Interviewer: This site mixes greasy side chains with exposed backbone and an acidic loop, so a binder must cover nonpolar surface without stranding polar groups. The target is the GAF domain of mouse cGMP-dependent 3',5'-cyclic phosphodiesterase.

Target sequence: DVSVLLQEIITEARNLSNAEICSVFLLDQNELVAKVFDGGVVDDESYEIRIPADQGIAGHVATTGQILNIPDAYAHPLFYRGVDDSTGFRTRNILCFPIKNENQEVIGVAELVNKINGPWFSKFDEDLATAFSIYCGISI

Starting minibinder, 75 residues: QNMTKEQRKEFRKVMKSYKARLYDVRARLMSPDASEEDEKELKKIIDEMREFLAERGIKDTKPMIIYVRNIFIGI

Here is the predicted structure of the unmutated complex.
Amino acid sequence: DVSVLLQEIITEARNLSNAEICSVFLLDQNELVAKVFDGGVVDDESYEIRIPADQGIAGHVATTGQILNIPDAYAHPLFYRGVDDSTGFRTRNILCFPIKNENQEVIGVAELVNKINGPWFSKFDEDLATAFSIYCGISI
Amino acid sequence: QNMTKEQRKEFRKVMKSYKARLYDVRARLMSPDASEEDEKELKKIIDEMREFLAERGIKDTKPMIIYVRNIFIGI
Repeated sequence: DVSVLLQEIITEARNLSNAEICSVFLLDQNELVAKVFDGGVVDDESYEIRIPADQGIAGHVATTGQILNIPDAYAHPLFYRGVDDSTGFRTRNILCFPIKNENQEVIGVAELVNKINGPWFSKFDEDLATAFSIYCGISI
Repeated sequence: QNMTKEQRKEFRKVMKSYKARLYDVRARLMSPDASEEDEKELKKIIDEMREFLAERGIKDTKPMIIYVRNIFIGI
């Protein structure tokens, strides 16, 4: 089941990178689709999220196919702080990376939020994310 | 939390309503007419969701926060 696999992937990515949150979106034509999210409800299609694939930090990564390491989210021009302002959650840093298939085509995007016990995501974290994205691309 | 089948059905219905309202706000925030009213509506929806969860004994709001963040990730 794709949903179970995605949940395992999210849990593994968060643990390996030591991040507070990991979100994985699959690319479906011009949309990024989240069917499974960290700590989330996964068994009702009404919770499926579909957003345009060409907007924001995730859209930039989906479009360029390039990993984006943001040590200070609030300083980045593509970061929208309104959700933090409304929820009280504080986004500190983000590591956003593409998931690519065997043909180097972007098939998804993953976003890691808030490095635990560190100032931001390191080069080592970027290398882990790259290796993990290859694993994810083969498994999906 | 041990909910009955009818309580789960009601919960899903209410959560679908919040999802629809969140998408409406997202669309307005992405438009040229975006305003402080739209930001206030976002906060209002989130406050309502917190209250709804609290009424049902759901104290951990992290899953709700992640869900909202994911809806707005591309904005």

What is our evidence?

Designer: All structures and binding effects here come from computational prediction, not laboratory measurement. Each mutant is built on the best design so far and compared with it.

Interviewer: Take K to I at position 19, in the binder's first helix. The lysine hydrogen-bonds to the target backbone at S46 and E48. Does this mutant gain or lose affinity?

Designer: Neither; predicted affinity is about the same. Isoleucine gives up those bonds and leans on target Y47, which may compensate. The lysine stays.

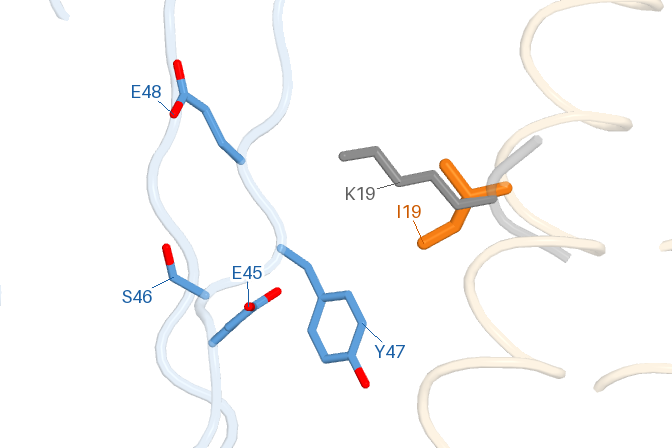
K to I at position 19, with the old side chain gray, the new one orange, and target E45, S46, Y47 and E48 blue. Only one of the repeated predictions is pictured each time, with dashes for its possible hydrogen bonds; only those that persist from model to model count as bonds in the text.

Interviewer: In the third helix, binder F72 rests against target V83. Does binding rise after F to W at position 72?

Designer: No, it is predicted to fall. Tryptophan keeps V83 and reaches target Y80, but neighbouring contacts rearrange, suggesting that the larger ring is awkward to accommodate. Phenylalanine stays.

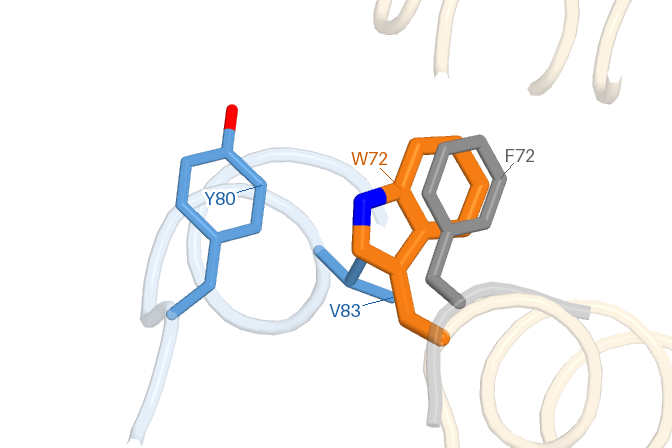
F to W at position 72, beside target Y80 and V83.

Interviewer: One mutant combines I to V at position 46, K to M at position 62 and I to L at position 75. The old residues touch, respectively, target S86 and T87, the E20 backbone, and Y80. Is this a weaker binder?

Designer: No, a stronger one by prediction, and all three swaps carry forward. Binder V46 and L75 keep the same partners, while M62 trades a hydrogen bond for contact with target I21 and F89. Methionine plausibly suits that greasy patch, but no swap can be credited alone.

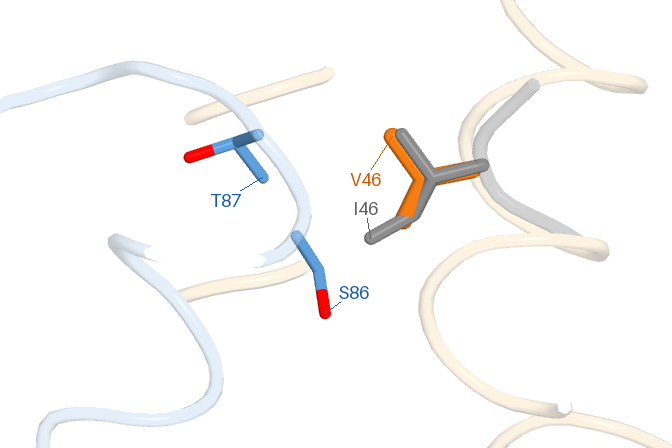
I to V at position 46, beside target S86 and T87.

Interviewer: Binder L42, in the second helix, touches target S86. Is L to Q at position 42 expected to increase affinity?

Designer: No; little change is expected. Glutamine hydrogen-bonds to target Y80 and S86, perhaps only repaying the cost of taking its amide out of water. Leucine remains.

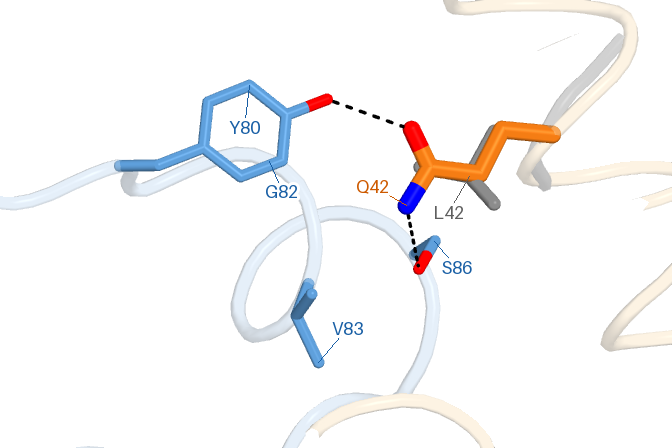
L to Q at position 42, with target Y80, V83 and S86.

Interviewer: Consider R to L at position 50, I to N at position 66 and N to W at position 70. On the target, the arginine bonds to the T87 backbone, the isoleucine meets I21, F37 and D38, and the asparagine bonds to S23 and touches F25. Is affinity gained or lost?

Designer: The prediction is a loss, so none is kept. Tryptophan retains the S23 bond and spreads over target F25, V36 and I49, but binder L50 has no lasting partner and N66 only grazes target I21. Either the lost contacts or the added bulk could be responsible.

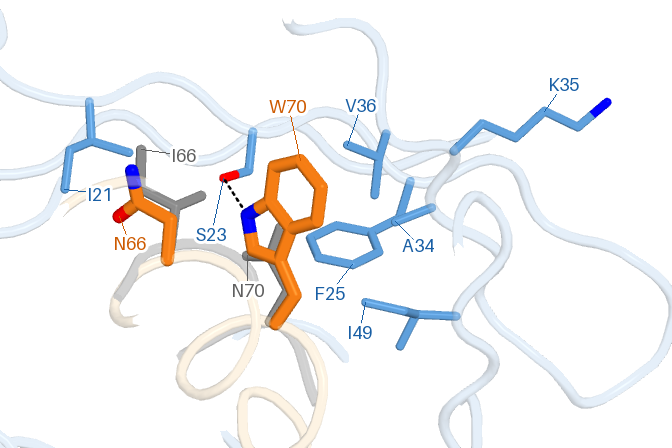
N to W at position 70 and I to N at position 66, with target I21, S23, F25, V36 and I49.

Interviewer: Binder Y23, in the first helix, hydrogen-bonds to the backbone of target R50. Does binding rise after Y to F at position 23?

Designer: No, computed binding falls. Phenylalanine settles against target I49, and the binder shifts its position. Since only a hydroxyl is removed, its bond probably helps hold the helix in place. Tyrosine stays.

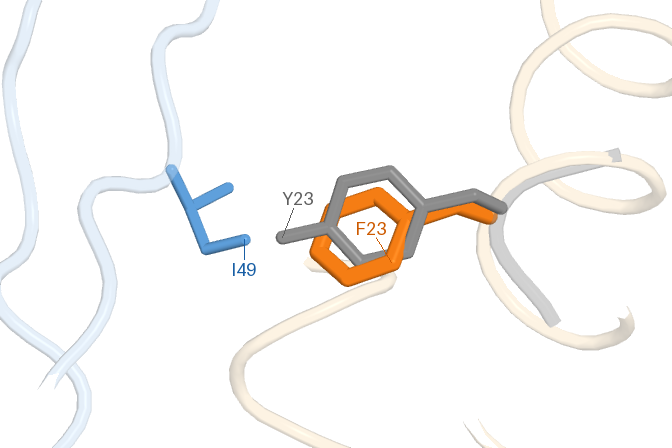
Y to F at position 23, near target I49, with the old binder overlaid on the new pose.

Interviewer: Now R to Y at position 12, K to Q at position 19 and Y to V at position 67. On the target, the arginine pairs with D44 and touches Y47, the lysine bonds to the E48 backbone, and the tyrosine meets F37 and I49. Do these swaps weaken binding?

Designer: No, modelled binding is essentially unchanged, and they are set aside. Binder Y12 loses the salt bridge but hydrogen-bonds to target D38, Q19 keeps the backbone bond, and V67 contacts target V36 and I49. Gains and losses may cancel.

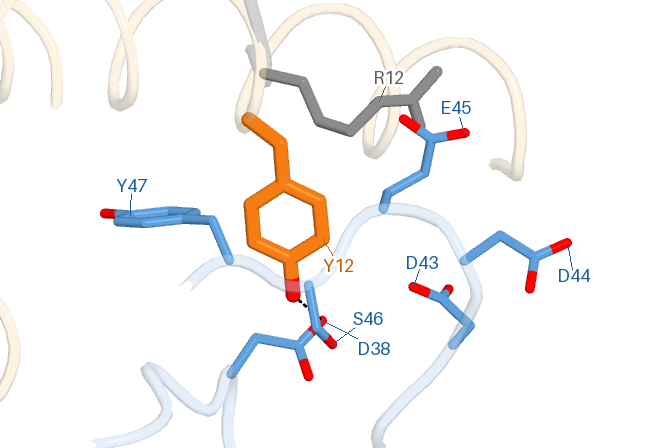
R to Y at position 12, with target D38, D44, E45 and Y47.

Interviewer: Binder I73, in the loop after the third helix, sits against target F25, I51, A58 and E111. Should we expect I to S at position 73 to increase affinity?

Designer: Yes, an increase is expected, and serine carries forward. It only brushes the surrounding target residues, including F25, I51 and E111, while binder V68 gains contact with target V83 and binder N70 with target I49. A small polar residue may relieve crowding or sit more comfortably near the charged E111.

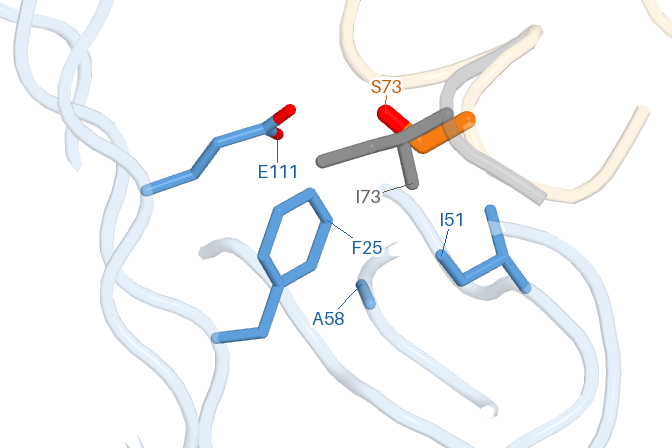
I to S at position 73, among target F25, I51, A58 and E111.

Interviewer: Binder Y67 lies against target F37, Y47 and I49. Does Y to N at position 67 gain or lose affinity?

Designer: It loses predicted affinity, so tyrosine stays. Asparagine touches target V36 and I49, just as valine does in the earlier combination. That suggests this patch prefers a hydrophobic partner to an amide, although valine's companion swaps blur the comparison.

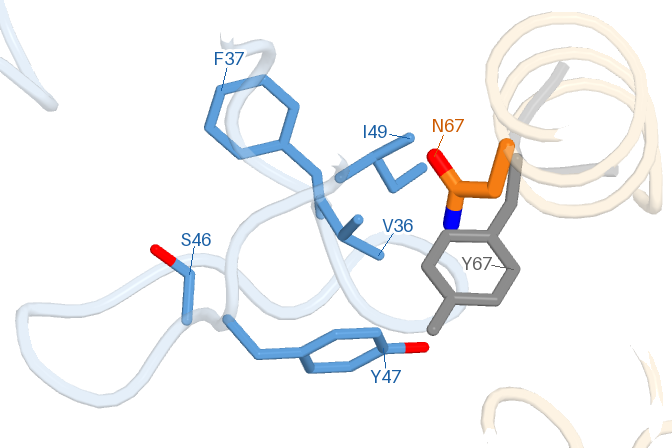
Y to N at position 67, with target V36, F37, Y47 and I49.

Interviewer: Binder K43, in the second helix, touches target S86. Does binding rise after K to S at position 43?

Designer: No, it stays flat in the prediction. Serine hydrogen-bonds to S86, but water can probably satisfy these hydroxyls about as well. Lysine remains.

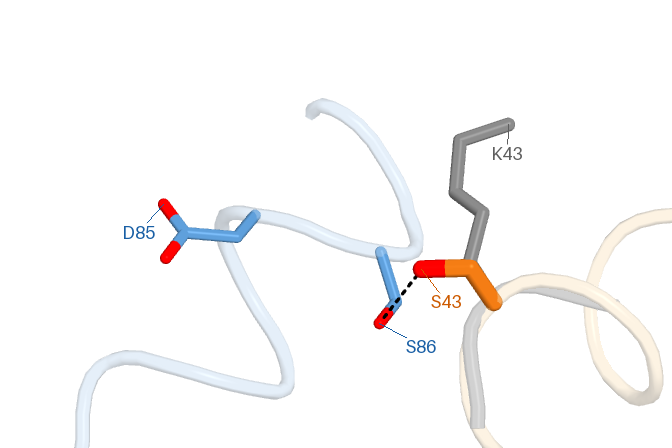
K to S at position 43, beside target D85 and S86.

Interviewer: Take K to L at position 19, M to I at position 62 and L to K at position 75. The old residues meet, respectively, the target's E48 backbone, I21 and F89, and Y80. Is this mutant a weaker binder?

Designer: Yes, it is predicted to be far weaker and is dropped. The binder docks differently, with its L19 against target L16, A131, F132 and Y135, its I62 against target I134, and its K75 without a stable partner. Removing one greasy contact while offering another may favor the relocation, but the individual effects cannot be separated.

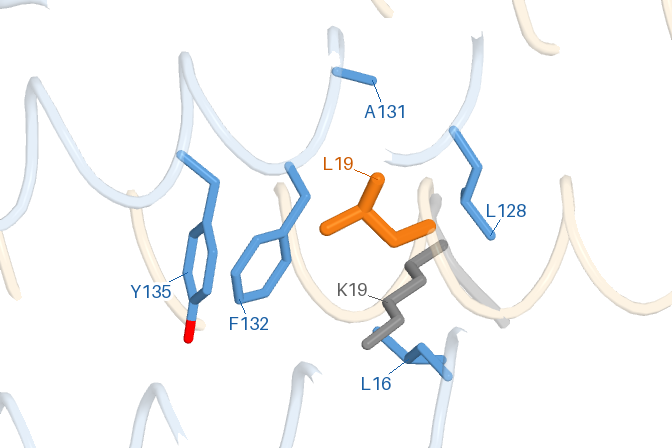
K to L at position 19, with target L16, A131, F132 and Y135, and the old binder overlaid on the new pose.

Interviewer: Binder N70 hydrogen-bonds to target S23 and touches F25 and I49. Is N to L at position 70 expected to increase affinity?

Designer: Yes, an increase is expected, and leucine is kept. It gives up the hydrogen bond and nestles among target F25, A34 and I49. These strand residues are nonpolar, so matching them seems worth more than the bond.

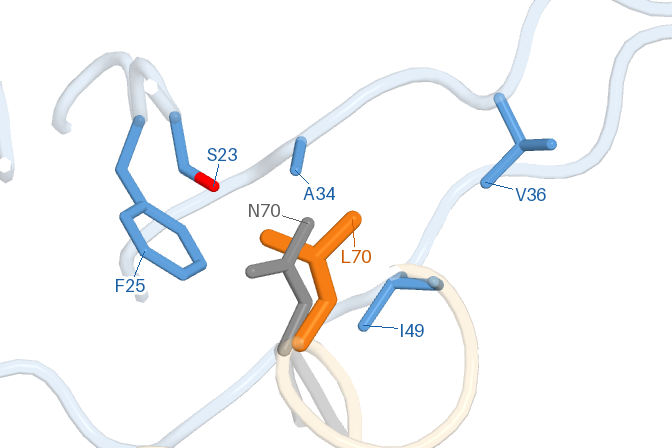
N to L at position 70, among target S23, F25, A34 and I49.

Interviewer: Binder F52, in the second helix, has no consistent contact with the target. Does F to K at position 52 gain or lose affinity?

Designer: It gains slightly in predicted affinity and carries forward. Lysine does not engage the target either. Binder M15 and Y67 pick up target Y47, but the contacts offer no direct explanation.

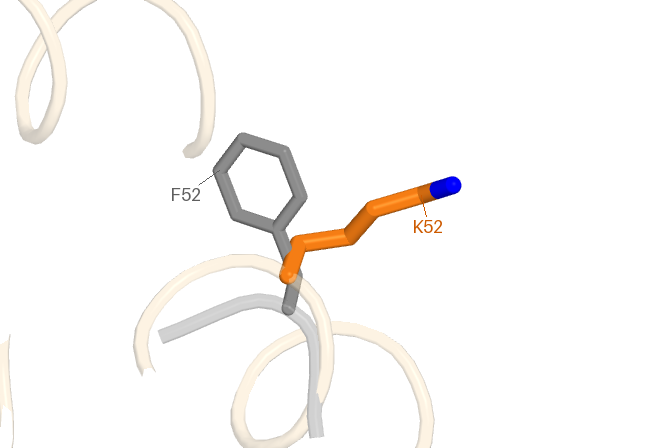
F to K at position 52, with no target residue near enough to draw.

Interviewer: Binder K16, in the first helix, forms a salt bridge with target D44 and touches S46 and Y47. Does binding rise after K to Y at position 16?

Designer: No, computed binding stays level. Tyrosine keeps S46 and Y47 without the salt bridge, so that charge pair appears dispensable. Lysine stays.

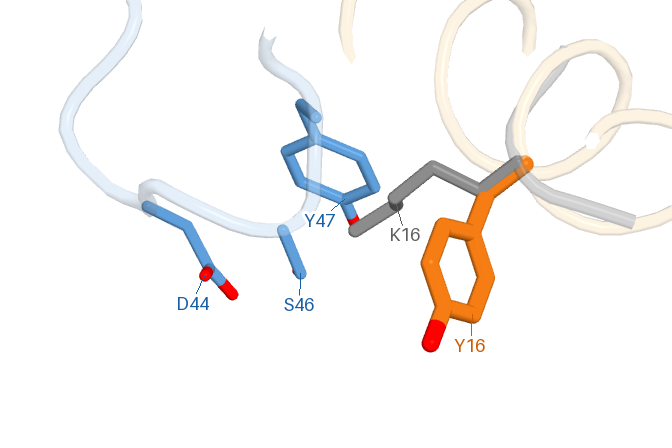
K to Y at position 16, with target D44, S46 and Y47.

Interviewer: Binder I66 rests on target I21. Does I to F at position 66 make a weaker binder?

Designer: No, predicted binding is about the same. The ring keeps I21 and extends to target S23, so there seems to be room for bulk but little reward. Isoleucine remains.

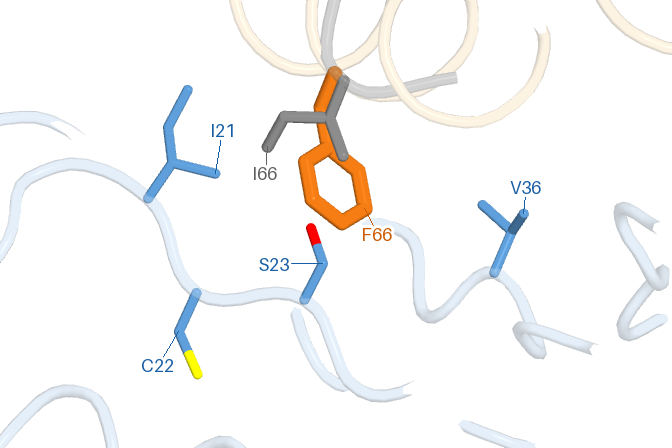
I to F at position 66, with target I21, C22, S23 and V36.

Interviewer: Binder V68 touches target V83. Is V to F at position 68 expected to increase affinity?

Designer: No; no real change is expected. Phenylalanine meets the same partner, and its extra surface apparently adds little. Valine stays.

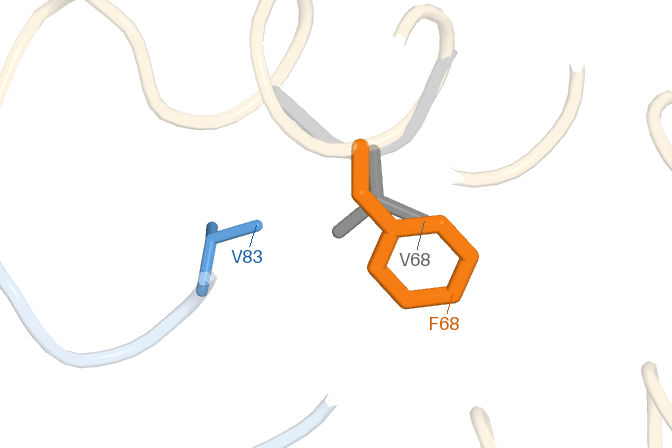
V to F at position 68, beside target V83.

Interviewer: Binder Y23 still bonds to the backbone of target R50. Does Y to L at position 23 gain or lose affinity?

Designer: It loses modelled affinity, and tyrosine is retained. Leucine finds no lasting hold on the target. Like phenylalanine, its side chain cannot make the hydrogen bond, which strengthens the case for the hydroxyl.

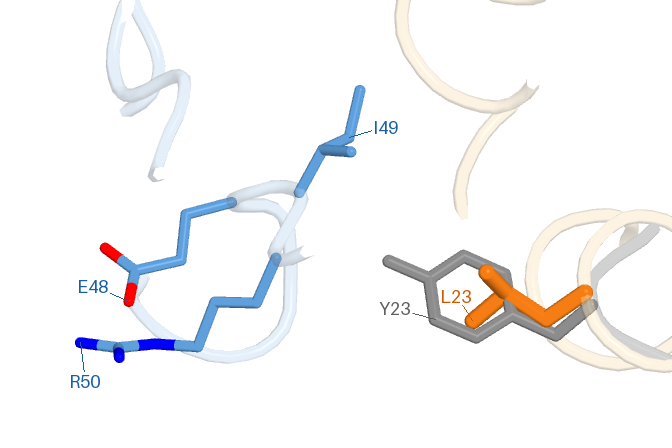
Y to L at position 23, with target E48, I49 and R50.

Interviewer: Binder R69 pairs with target D84, lies against F89 and V113, and hydrogen-bonds to T91. Does binding rise after R to Y at position 69?

Designer: No, it is predicted to stay flat. Tyrosine loses the salt bridge, preserves the other contacts and adds target V83. Reach and a polar tip may matter more here than charge. Arginine stays.

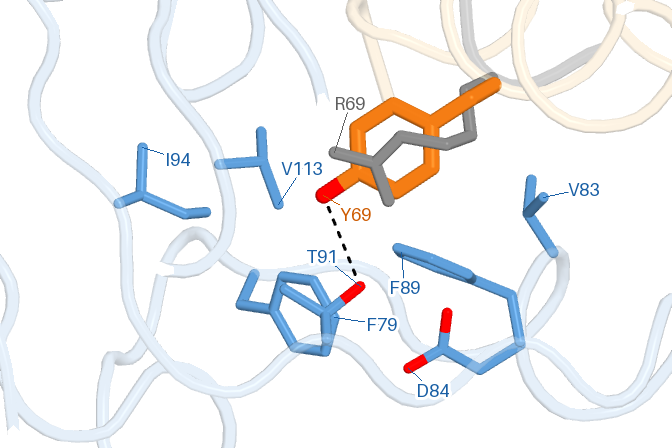
R to Y at position 69, among target V83, D84, F89, T91 and V113.

Interviewer: Binder R26, in the first helix, also hydrogen-bonds to the backbone of target R50. Does R to L at position 26 weaken the binder?

Designer: No, computed binding hardly changes, and arginine remains. Leucine falls out of regular contact, so the bond may be redundant while binder Y23 holds the same target residue.

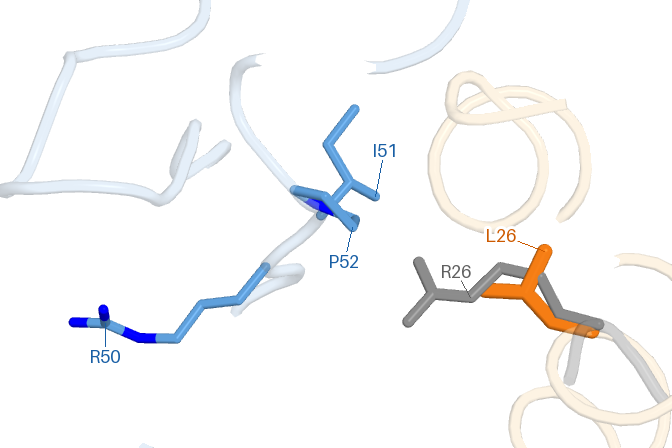
R to L at position 26, with target R50, I51 and P52.

Interviewer: Which design comes out best overall?

Designer: The one with I to V at position 46, F to K at position 52, K to M at position 62, N to L at position 70, I to S at position 73 and I to L at position 75. Its predicted binding is far better than the starting design's, and its interface is modelled with confidence.

Its sequence: QNMTKEQRKEFRKVMKSYKARLYDVRARLMSPDASEEDEKELKKIVDEMREKLAERGIKDTMPMIIYVRLIFSGL

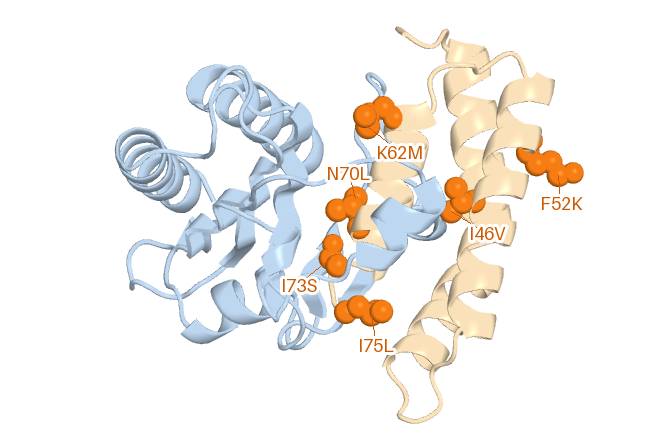
The whole final complex, with the target pale blue, the binder pale orange and the side chains that differ from the start as orange spheres.

Interviewer: So what does this target want from a binder?

Designer: The predictions favor a largely nonpolar third helix, with leucine at 70 against target F25, A34 and I49, and a hydrophobic side chain at 67 against target V36 and I49. Methionine at 62 by target F89 and leucine at 75 by target Y80 fit that picture, though their benefit appears only together with valine at 46. At binder position 73, small polar serine is favored over isoleucine. On the first helix, the polar contact to preserve is the one from tyrosine 23 to the target's R50 backbone.

Binder positions 16, 26, 42, 43, 66, 68 and 69 tolerate the single swaps tried, as 19 tolerates isoleucine, and new hydrogen bonds to target S86 bring no predicted gain. The predictions argue against removing the hydroxyl at 23, putting asparagine at 67 or enlarging 72 to tryptophan. They also disfavor two combinations: leucine 50 with asparagine 66 and tryptophan 70, and especially leucine 19 with isoleucine 62 and lysine 75.